Target, the ClpS adapter protein of the ATP-dependent Clp protease from Turicimonas muris: MSCSQTGSSTRVKPKVKPYKRPNRWSVILHNDDVTTMEFVVMLLKEVFGKSTEDAMTIMLKVHEEGRGVAGIYSKDLAETKMMKSREMARAEGYPLKITIEENE

Starting antibody Fv: VH: QVQLVQSGAEVKKPGASVKVSCKASGYTFTSHFIVWVRQAPGQGLEWMGDLLPATGRTFYSENFKGRVTMTRDTSTSTVYMELSSLRSEDTAVYYCARHLSKFRTPGHWGQGTLVTVSS VL: DIQMTQSPSSLSASVGDRVTITCQASQDTLGFVSWYQQKPGKAPKLLIYYASLLADGVPSRFSGSGSGQDYTLTISSLQPEDFATYYCLQNGVHTSTFGQGTKLEIK

The predicted pose of the binder on its target:
């Protein structure tokens, strides 16, 4: 019936964190005018293990929204995947920008 | 609008080389692949390779690897395809085309260049 | 390398017919298949890209469908100007492969 109420409070609810994986880093692909959609889909499948459906969805999001999340990992693994992705893109001659950013 | 204008017809002997040019206009030359596709008389289309003008990066069909070289000159917005060690089977119309933006899909085509290889 | 097997190799149809042409890839193409029309003495013309997207200026009677290894070009109501040879193209990350073509003759 009645909610709690402490007499005065400016309560900030804590953010809920995933209980199983505390190190949450997103690998972000950024849109550019040169890198082909065929390459991005292949990259998402080969480096990030995405299904065909998920890779196509992420590729379209990168194209339409300017960026998309390729995957979420621990910091070390996110760095490894970012570096591998960049290496593959540069080997093909593409300027694809890949970054990582900490979640939450 | 987008135009691709190719060099004129050529007649070559077996063992020679041919270099076909493709001059692009009406768009940002460096932002789109240029592909080469050939068609022998009465036959289907055959993908030969493409080139990204921004970097000069090329991708060749295995059927032509070792005999085909694609280059570009960004100052003249021109792509070149050179095919060496010509044989009679290389008699064909050679097309250049520009890919759609960010797809590797030929969208705008040149007029074609007939190359005839005969003794 | 990916092979594209196009069917049928030729067909005859009447004005107004619904026509379908298929391409089967030797492996998953991830939807990167396009369709071309070519008339004698002319360069190919892009009809459909990314399996189902209509290219600019192409009549809406043309449509594409498919996924994975199997793709279809459909002409819903054949017109006299649709007499041509049709090709599918698989667009790869590195290289691409045309199907062998389908010659469409109008009765």
């Amino acid at each position: 019936m009645s909610c709690s109420q402490t007499g005065s409070s400016t309560r900030v609810k804590p953010k809920v964190k995933p209980y199983k994986r505390p190190n949450r880093w997103s690998v972000i692909l950024h849109n550019d005018d040169v890198t082909t959609m065929e390459f991005v889909v292949m990259l998402l499948k080969e480096v990030f293990g995405k299904s065909t459906e998920d890779a196509m969805t992420i590729m379209l999001k990168v194209h339409e929204e300017g960026r998309g999340v390729a995957g979420i990992y621990s910091k070390d693994l996110a760095e490894t995947k970012m570096m591998k992705s960049r290496e593959m893109a540069r080997a093909e001659g593409y300027p694809l920008k890949i970054t990582i950013e900490e979640n939450e | 609008q987008v135009q691709l204008v190719q060099s004129g017809a050529e007649v070559k002997k077996p063992g020679a080389s041919v270099k076909v040019s493709c001059k692009a206009s009406g768009y940002t030359f460096t932002s789109h692949f240029i592909v080469w596709v050939r068609q022998a008389p009465g036959q289907g289309l055959e993908w030969m390779g493409d080139l990204l003008p921004a970097t000069g990066r090329t991708f060749y069909s295995e059927n032509f690897k070792g005999r085909v070289t694609m280059t570009r000159d960004t100052s003249t917005s021109t792509v070149y395809m050179e095919l060496s060690s010509l044989r009679s089977e290389d008699t064909a119309v050679y097309y250049c085309a520009r890919h759609l933006s960010k797809f590797r899909t030929p969208g705008h085509w040149g007029q074609g260049t007939l190359v005839t290889v005969s003794s | 390398d990916i092979q594209m097997t196009q069917s049928p190799s030729s067909l005859s149809a009447s004005v107004g017919d619904r026509v379908t042409i298929t391409c089967q890839a030797s492996q998953d193409t991830l939807g990167f298949v396009s369709w071309y029309q070519q008339k004698p003495g002319k360069a190919p013309k892009l009809l459909i890209y990314y399996a189902s997207l209509l290219a600019d200026g192409v009549p809406s009677r043309f449509s594409g469908s498919g996924s994975g290894q199997d793709y279809t070009l459909t002409i819903s109501s054949l017109q006299p100007e649709d007499f041509a040879t049709y090709y599918c193209l698989q667009n790869g990350v590195h290289t691409s492969t045309f199907g062998q073509g389908t010659k469409l003759e109008i009765k």

The site includes an acidic target loop from D32 to T36, the following helix bearing M37, E38, V41, M42 and K45, nearby T52 and M56, and a patch from A91 to P95. Antibody numbering is sequential along each chain. All structures and binding outcomes here are computed, not measured. Each design is compared with the template, the best sequence so far.

## Design 1

Heavy-chain F33->W + F59->W + K102->R alters residues touching target T36 and Y94, E92, and the acidic loop, respectively. Incorporating these mutations is predicted to reduce affinity. R102 keeps the lysine's hydrogen bonds, but W33 loses T36, and heavy-chain L52 and T55 lose target Y94 and G93. The larger rings may crowd this patch.

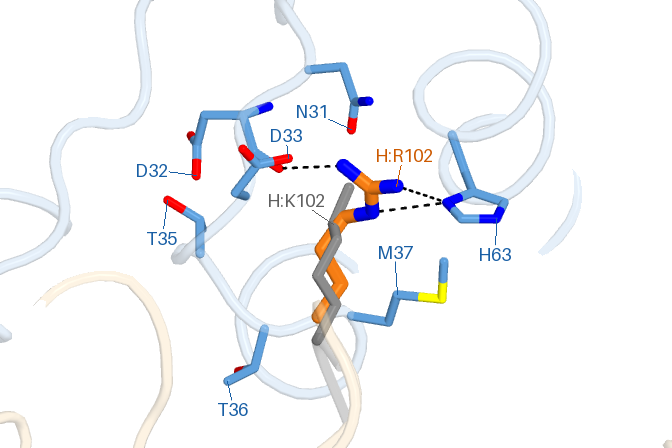
Heavy-chain K102->R near target N31, D32, D33 and H63, with the old side chain gray, the new orange and the target blue. Dashes in these pictures mark polar contacts in a single prediction; the text goes by what most predictions agree on, which may be fewer bonds.

## Design 2

Heavy-chain R104->D joins light-chain F32->W + G92->T. R104 meets target T36 and E38, F32 covers M37, E38 and V41, and G92 grazes E38. Predicted binding suffers greatly. D104 puts a negative charge beside target E38, a plausible source of repulsion. W32 trades target V41 for M59, and the antibody settles differently.

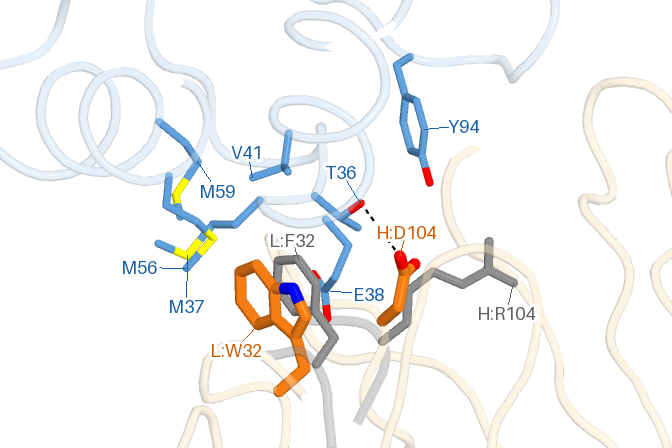
Light-chain F32->W and heavy-chain R104->D near target T36, M37, E38 and V41.

## Design 3

Heavy-chain S31->N + A54->L replaces a serine skimming target D33 and an alanine with no lasting contact. The predicted verdict is improved binding, and this becomes the template. Both new side chains reach target V34, and L54 also meets P95, probably burying nonpolar surface that alanine is too short to cover.

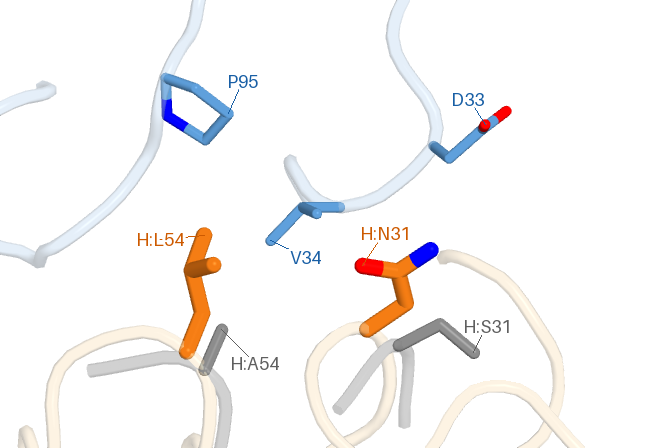
Heavy-chain S31->N + A54->L near target D33, V34 and P95.

## Design 4

Heavy-chain L52->V + F103->T joins light-chain N91->Y + H94->Y. L52 rests against target V34 and Y94, F103 against M37; N91 grazes E38, and H94 hydrogen-bonds to E92. This form is predicted to grip much less tightly. The tyrosines touch target E38 and E92, and T103 bonds to E38, but V52 loses both partners. Shortening it may leave a hydrophobic gap.

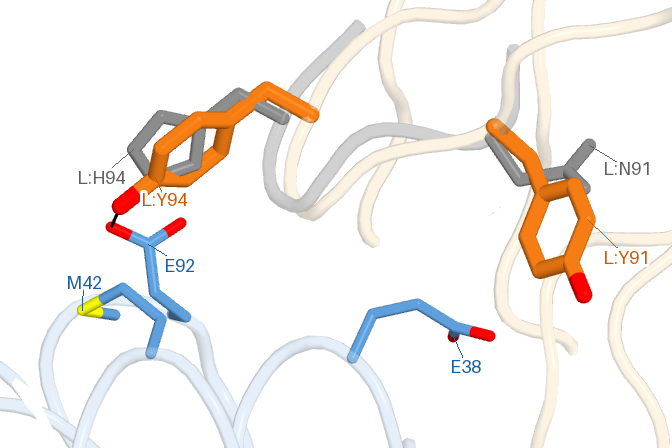
Light-chain H94->Y + N91->Y near target E38, M42 and E92.

## Design 5

Heavy-chain F59->R removes a ring lying against target E92, while light-chain D28->L changes a residue without steady contact. After these mutations, the modelled antibody likely binds more loosely. R59 leaves target E92 to hydrogen-bond with Y94, and L28 finds no partner. The new bond may not repay the lost packing.

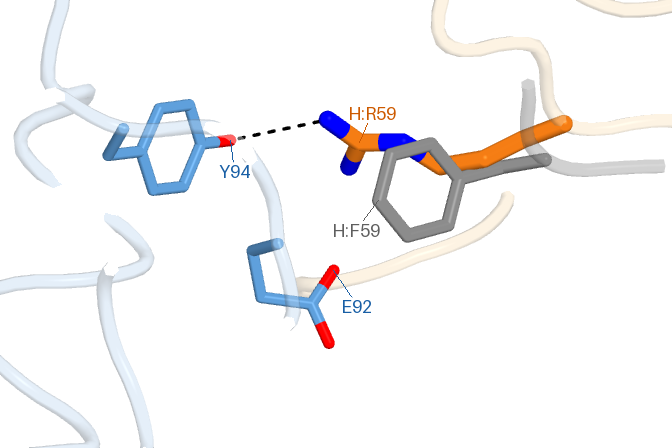
Heavy-chain F59->R near target E92 and Y94.

## Design 6

Heavy-chain F103->S + R104->K joins light-chain L30->E. F103 touches target M37, R104 touches T36 and E38, and L30 touches K45 and T52. Under these mutations, predicted affinity hardly moves, and the template stays. K104 retains the charge and the backbone hydrogen bond to target E38. E30 forms a salt bridge with K45, perhaps offsetting the loss of M37 by S103.

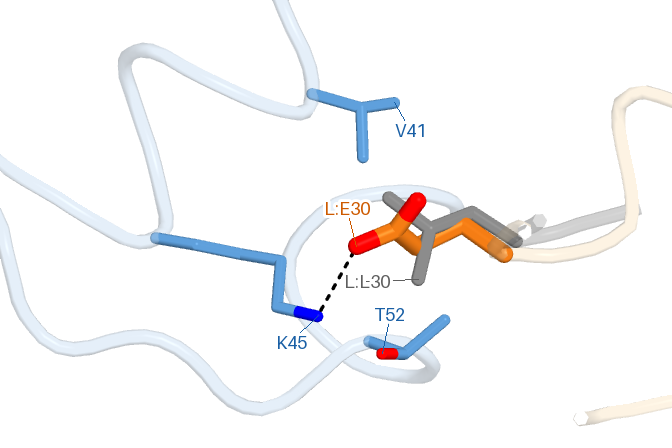
Light-chain L30->E near target V41, K45 and T52.

## Design 7

Heavy-chain R57->L + K102->R + T105->I joins light-chain L30->T. R57 hydrogen-bonds to the target A91 backbone and touches E92, K102 binds the acidic loop, T105 grazes E38, and L30 spans K45 and T52. Incorporating this set is expected to lower affinity. R102 adds loop contacts, but L57 cannot form the side-chain hydrogen bond and T30 loses target T52. These losses may dominate.

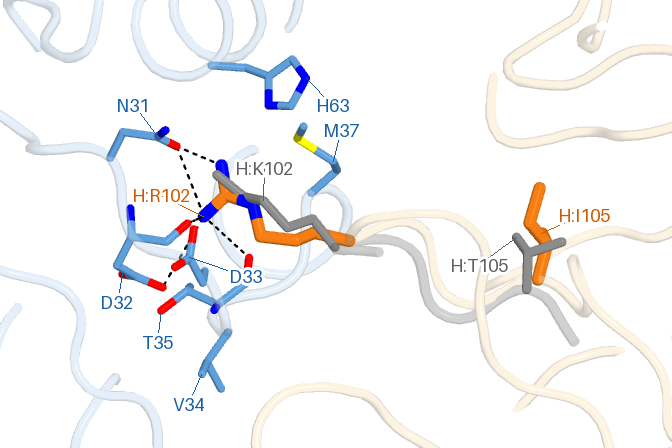
Heavy-chain K102->R + T105->I near target D32, D33, V34 and T35.

## Design 8

Heavy-chain L52->K + R57->Y joins light-chain Y50->K + N91->S. L52 touches target V34 and Y94, R57 touches A91 and E92, Y50 touches M56, and N91 grazes E38. Binding suffers greatly in the prediction. K52 gains a salt bridge with target E92, yet heavy-chain positions 31, 52 and 54 all leave V34, and K50 nearly leaves M56. Charge seems a poor replacement for this nonpolar cover.

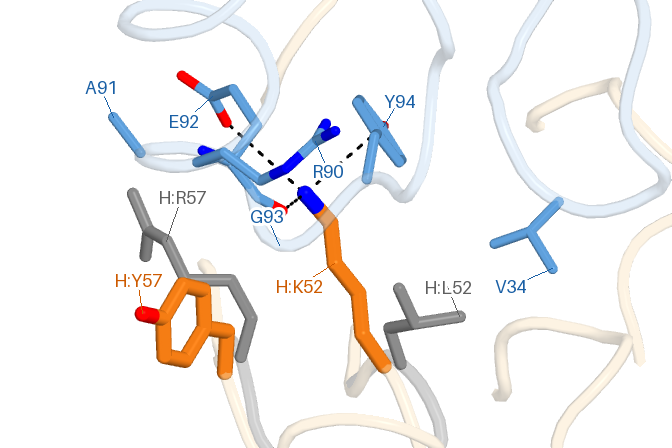
Heavy-chain L52->K + R57->Y near target V34, A91, E92 and Y94.

## Design 9

Heavy-chain N31->R + T55->D + R104->L joins light-chain L30->F. In order, the old residues contact target V34, G93, T36 with E38, and K45 with T52. The computed verdict is much weaker binding. R31 and D55 disengage, and F30 loses target K45. L104 keeps the arginine's contacts but not its charge, which may matter beside E38.

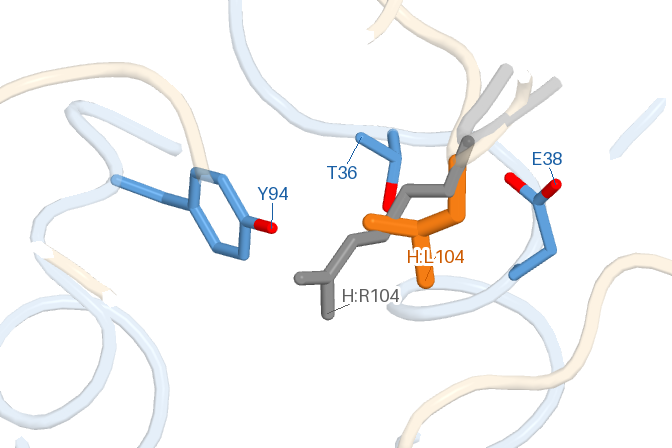
Heavy-chain R104->L near target T36, E38 and Y94.

## Design 10

Heavy-chain N31->S + R57->N joins light-chain Y50->L + H94->R. N31 touches target V34, Y50 touches M56, R57 bonds to A91, and H94 bonds to E92. This form is predicted to grip about as tightly, leaving the template unchanged. S31 loosens from target V34, but L50 still covers M56, N57 bonds to the E92 backbone, and R94 makes a salt bridge with E92. Similar chemistry apparently preserves most roles.

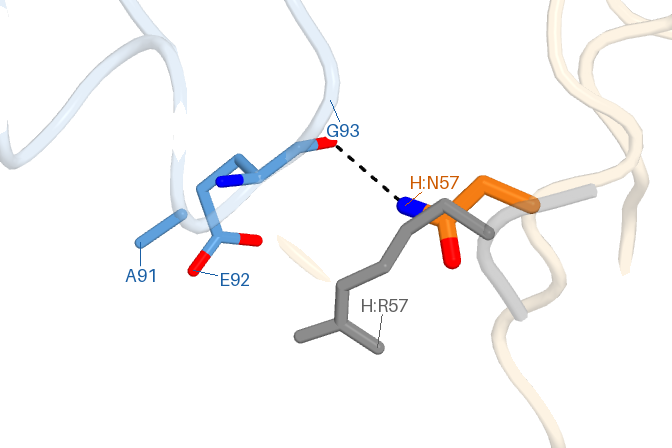
Heavy-chain R57->N near target A91, E92 and G93.

## Design 11

Heavy-chain R104->Q joins light-chain L30->T + Y50->V + V93->K. R104 meets target T36 and E38, L30 meets K45 and T52, Y50 meets M56, and V93 meets E38, F39 and M42. The modelled antibody now likely binds more loosely. Q104 bonds to target T36 and K93 pairs with E46, but contacts with F39, T52 and M56 vanish or fade. Thinner packing and the lost charge at 104 could both contribute.

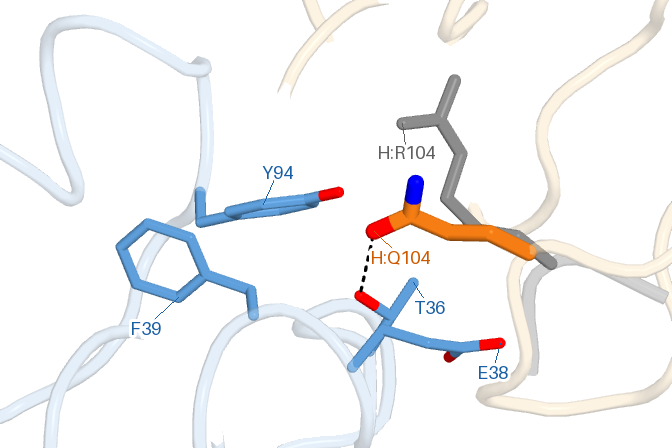
Heavy-chain R104->Q near target T36, E38, F39 and Y94.

## Design 12

Heavy-chain S101->K + K102->N + F103->S joins light-chain T95->S. S101 and T95 lack steady contacts, K102 bonds to target N31 and the D32 and M37 backbones, and F103 touches M37. Predicted affinity moves upward, giving a new template. K101 forms a salt bridge with target D33. N102 keeps the backbone bonds and adds one to T35, while light-chain Y50 takes over M37. Dividing charge pairing and backbone recognition between neighbours plausibly suits this loop.

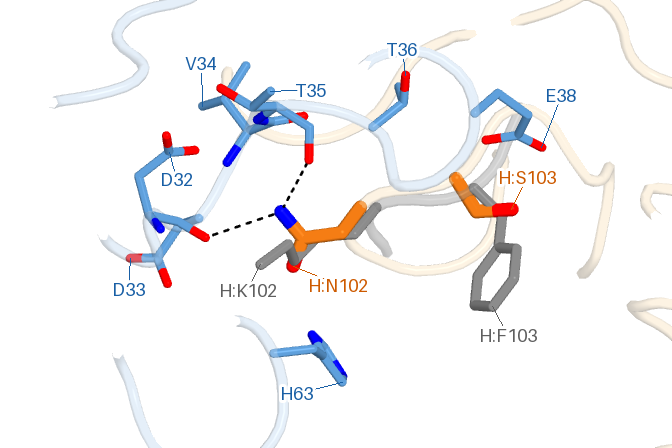
Heavy-chain K102->N + F103->S near target D32, T35, T36 and E38.

## Design 13

Light-chain D28->N + Y50->I + G92->S alters residues that brush target T52, lie against M37, and graze E38, respectively. Incorporating them is predicted to leave affinity about the same, so the template stays. I50 covers target M56 instead of M37, perhaps an even exchange of methionines, while N28 and S92 remain peripheral.

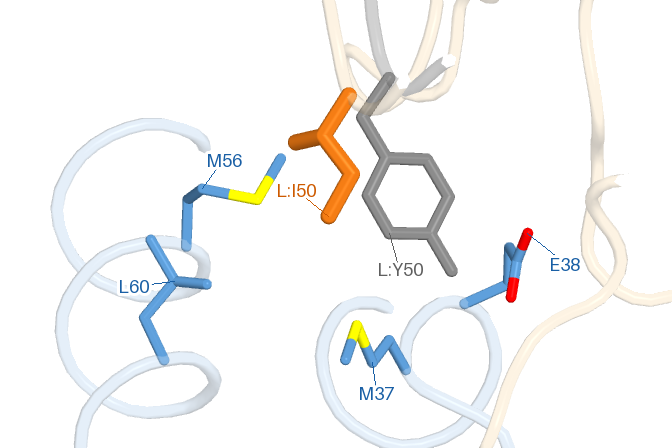
Light-chain Y50->I near target M37, E38 and M56.

## Design 14

Heavy-chain L52->A + L54->Q + F59->W joins light-chain F32->L. Both leucines cover target V34, L52 also meets Y94, F59 skims E92, and F32 spans M37, E38, V41 and M56. Predicted binding suffers. A52 disengages, Q54 only brushes target V34, W59 grazes Y94, and L32 loses both methionines. Reduced hydrophobic burial is the likely cost.

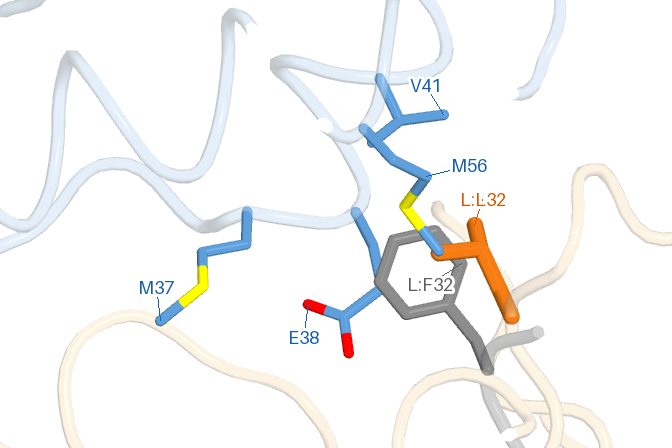
Light-chain F32->L near target M37, E38, V41 and M56.

## Design 15

Heavy-chain F33->I + R104->K joins light-chain T29->V. F33 touches target T36 and Y94, R104 touches T36 and E38, and T29 has no steady partner. The predicted verdict is stronger binding, and this becomes the template. K104 preserves the arginine's contacts, I33 touches the target only lightly, and V29 stays clear. Light-chain Y50 replaces N91 in bonding to target E38. These contacts do not clearly explain the gain.

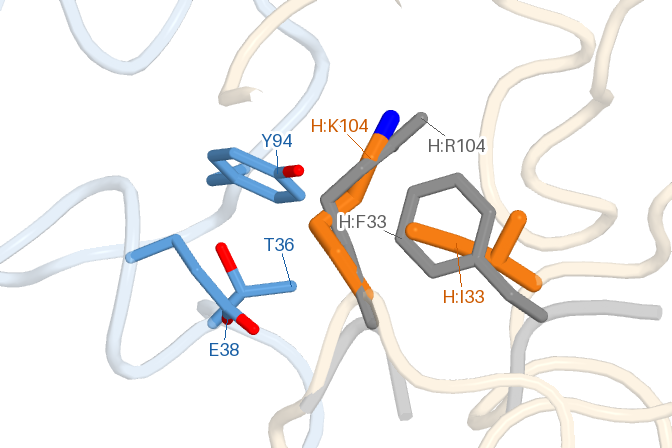
Heavy-chain R104->K + F33->I near target T36, E38 and Y94.

## Design 16

Heavy-chain N31->P + K101->N joins light-chain L30->A + N91->K. N31 touches target V34, K101 pairs with D33, L30 spans K45 and T52, and N91 grazes E38. This form is expected to grip far less tightly. N101 keeps a hydrogen bond but no salt bridge, A30 loses target K45, and the antibody repositions, pulling heavy-chain L54 off V34 and P95. A new salt bridge from K91 to E38 apparently cannot compensate.

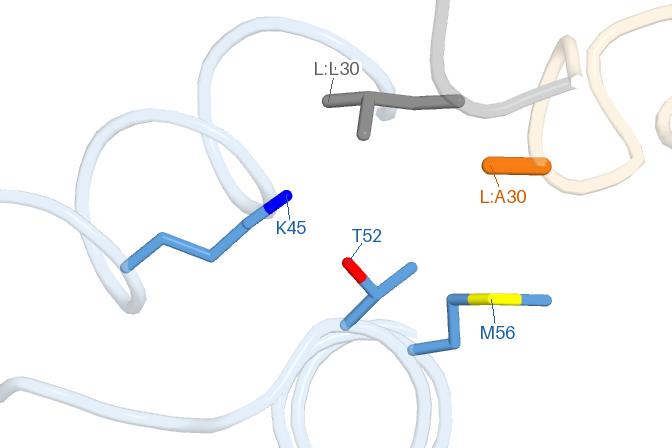
Light-chain L30->A near target K45, T52 and M56.

## Design 17

Heavy-chain N102->K + S103->F + K104->H alters the asparagine bonded to the target loop backbone, a serine grazing T36 and E38, and the lysine touching both. The modelled antibody then likely binds far more loosely. F103 regains target M37 and H104 bonds to T36 and Y94, but K102 lacks the T35 bond. Losing that bond and putting a mostly neutral histidine beside E38 may both contribute.

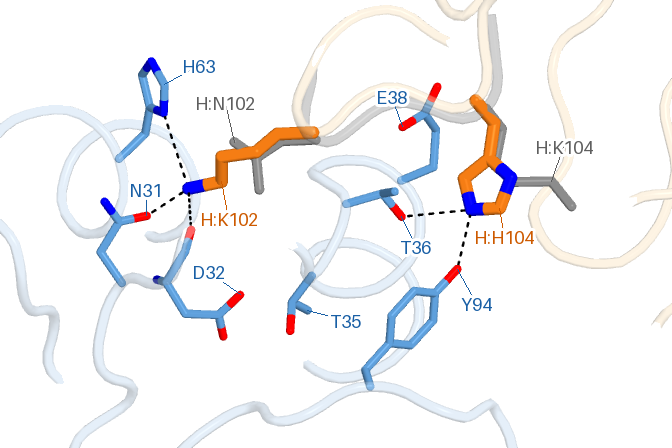
Heavy-chain N102->K + K104->H near target D32, T35, T36 and E38.

## What the target favors

Design 15 is the best overall, with predicted binding far stronger than at the start and a confidently modelled interface. It carries heavy-chain S31->N + F33->I + A54->L + S101->K + K102->N + F103->S + R104->K and light-chain T29->V + T95->S.

Final sequence: VH: QVQLVQSGAEVKKPGASVKVSCKASGYTFTNHIIVWVRQAPGQGLEWMGDLLPLTGRTFYSENFKGRVTMTRDTSTSTVYMELSSLRSEDTAVYYCARHLKNSKTPGHWGQGTLVTVSS VL: DIQMTQSPSSLSASVGDRVTITCQASQDVLGFVSWYQQKPGKAPKLLIYYASLLADGVPSRFSGSGSGQDYTLTISSLQPEDFATYYCLQNGVHSSTFGQGTKLEIK

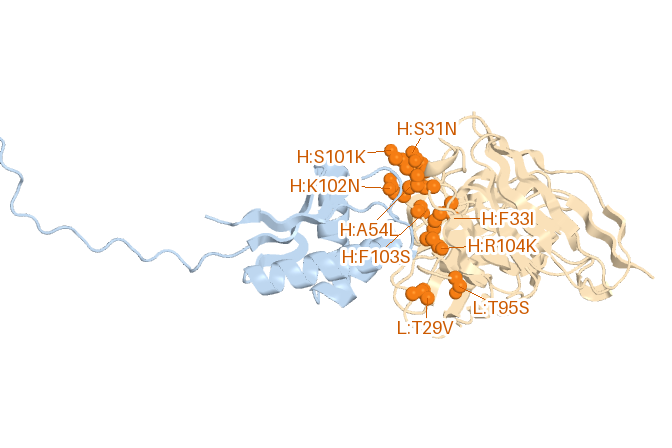
The final complex, with the target pale blue, the antibody pale orange and side chains that differ from the start as orange spheres.

Because mutations always come in groups, individual preferences remain inferences. On the heavy chain, the predictions favor leucines at 52 and 54 over target V34, Y94 and P95, lysine at 101 against D33, asparagine at 102 for the loop backbone, and lysine or arginine at 104 beside E38. Positions 57 of the heavy chain and 94 of the light chain suit hydrogen-bond donors near target E92.

On the light chain, they favor F32 and V93 against the target helix, a sizeable tyrosine, leucine or isoleucine at 50 near the methionines, and leucine or glutamate at 30 reaching K45. They argue against shrinking or charging heavy-chain 52, removing the positive charge at heavy-chain 104, or giving up hydrophobic cover to gain a salt bridge.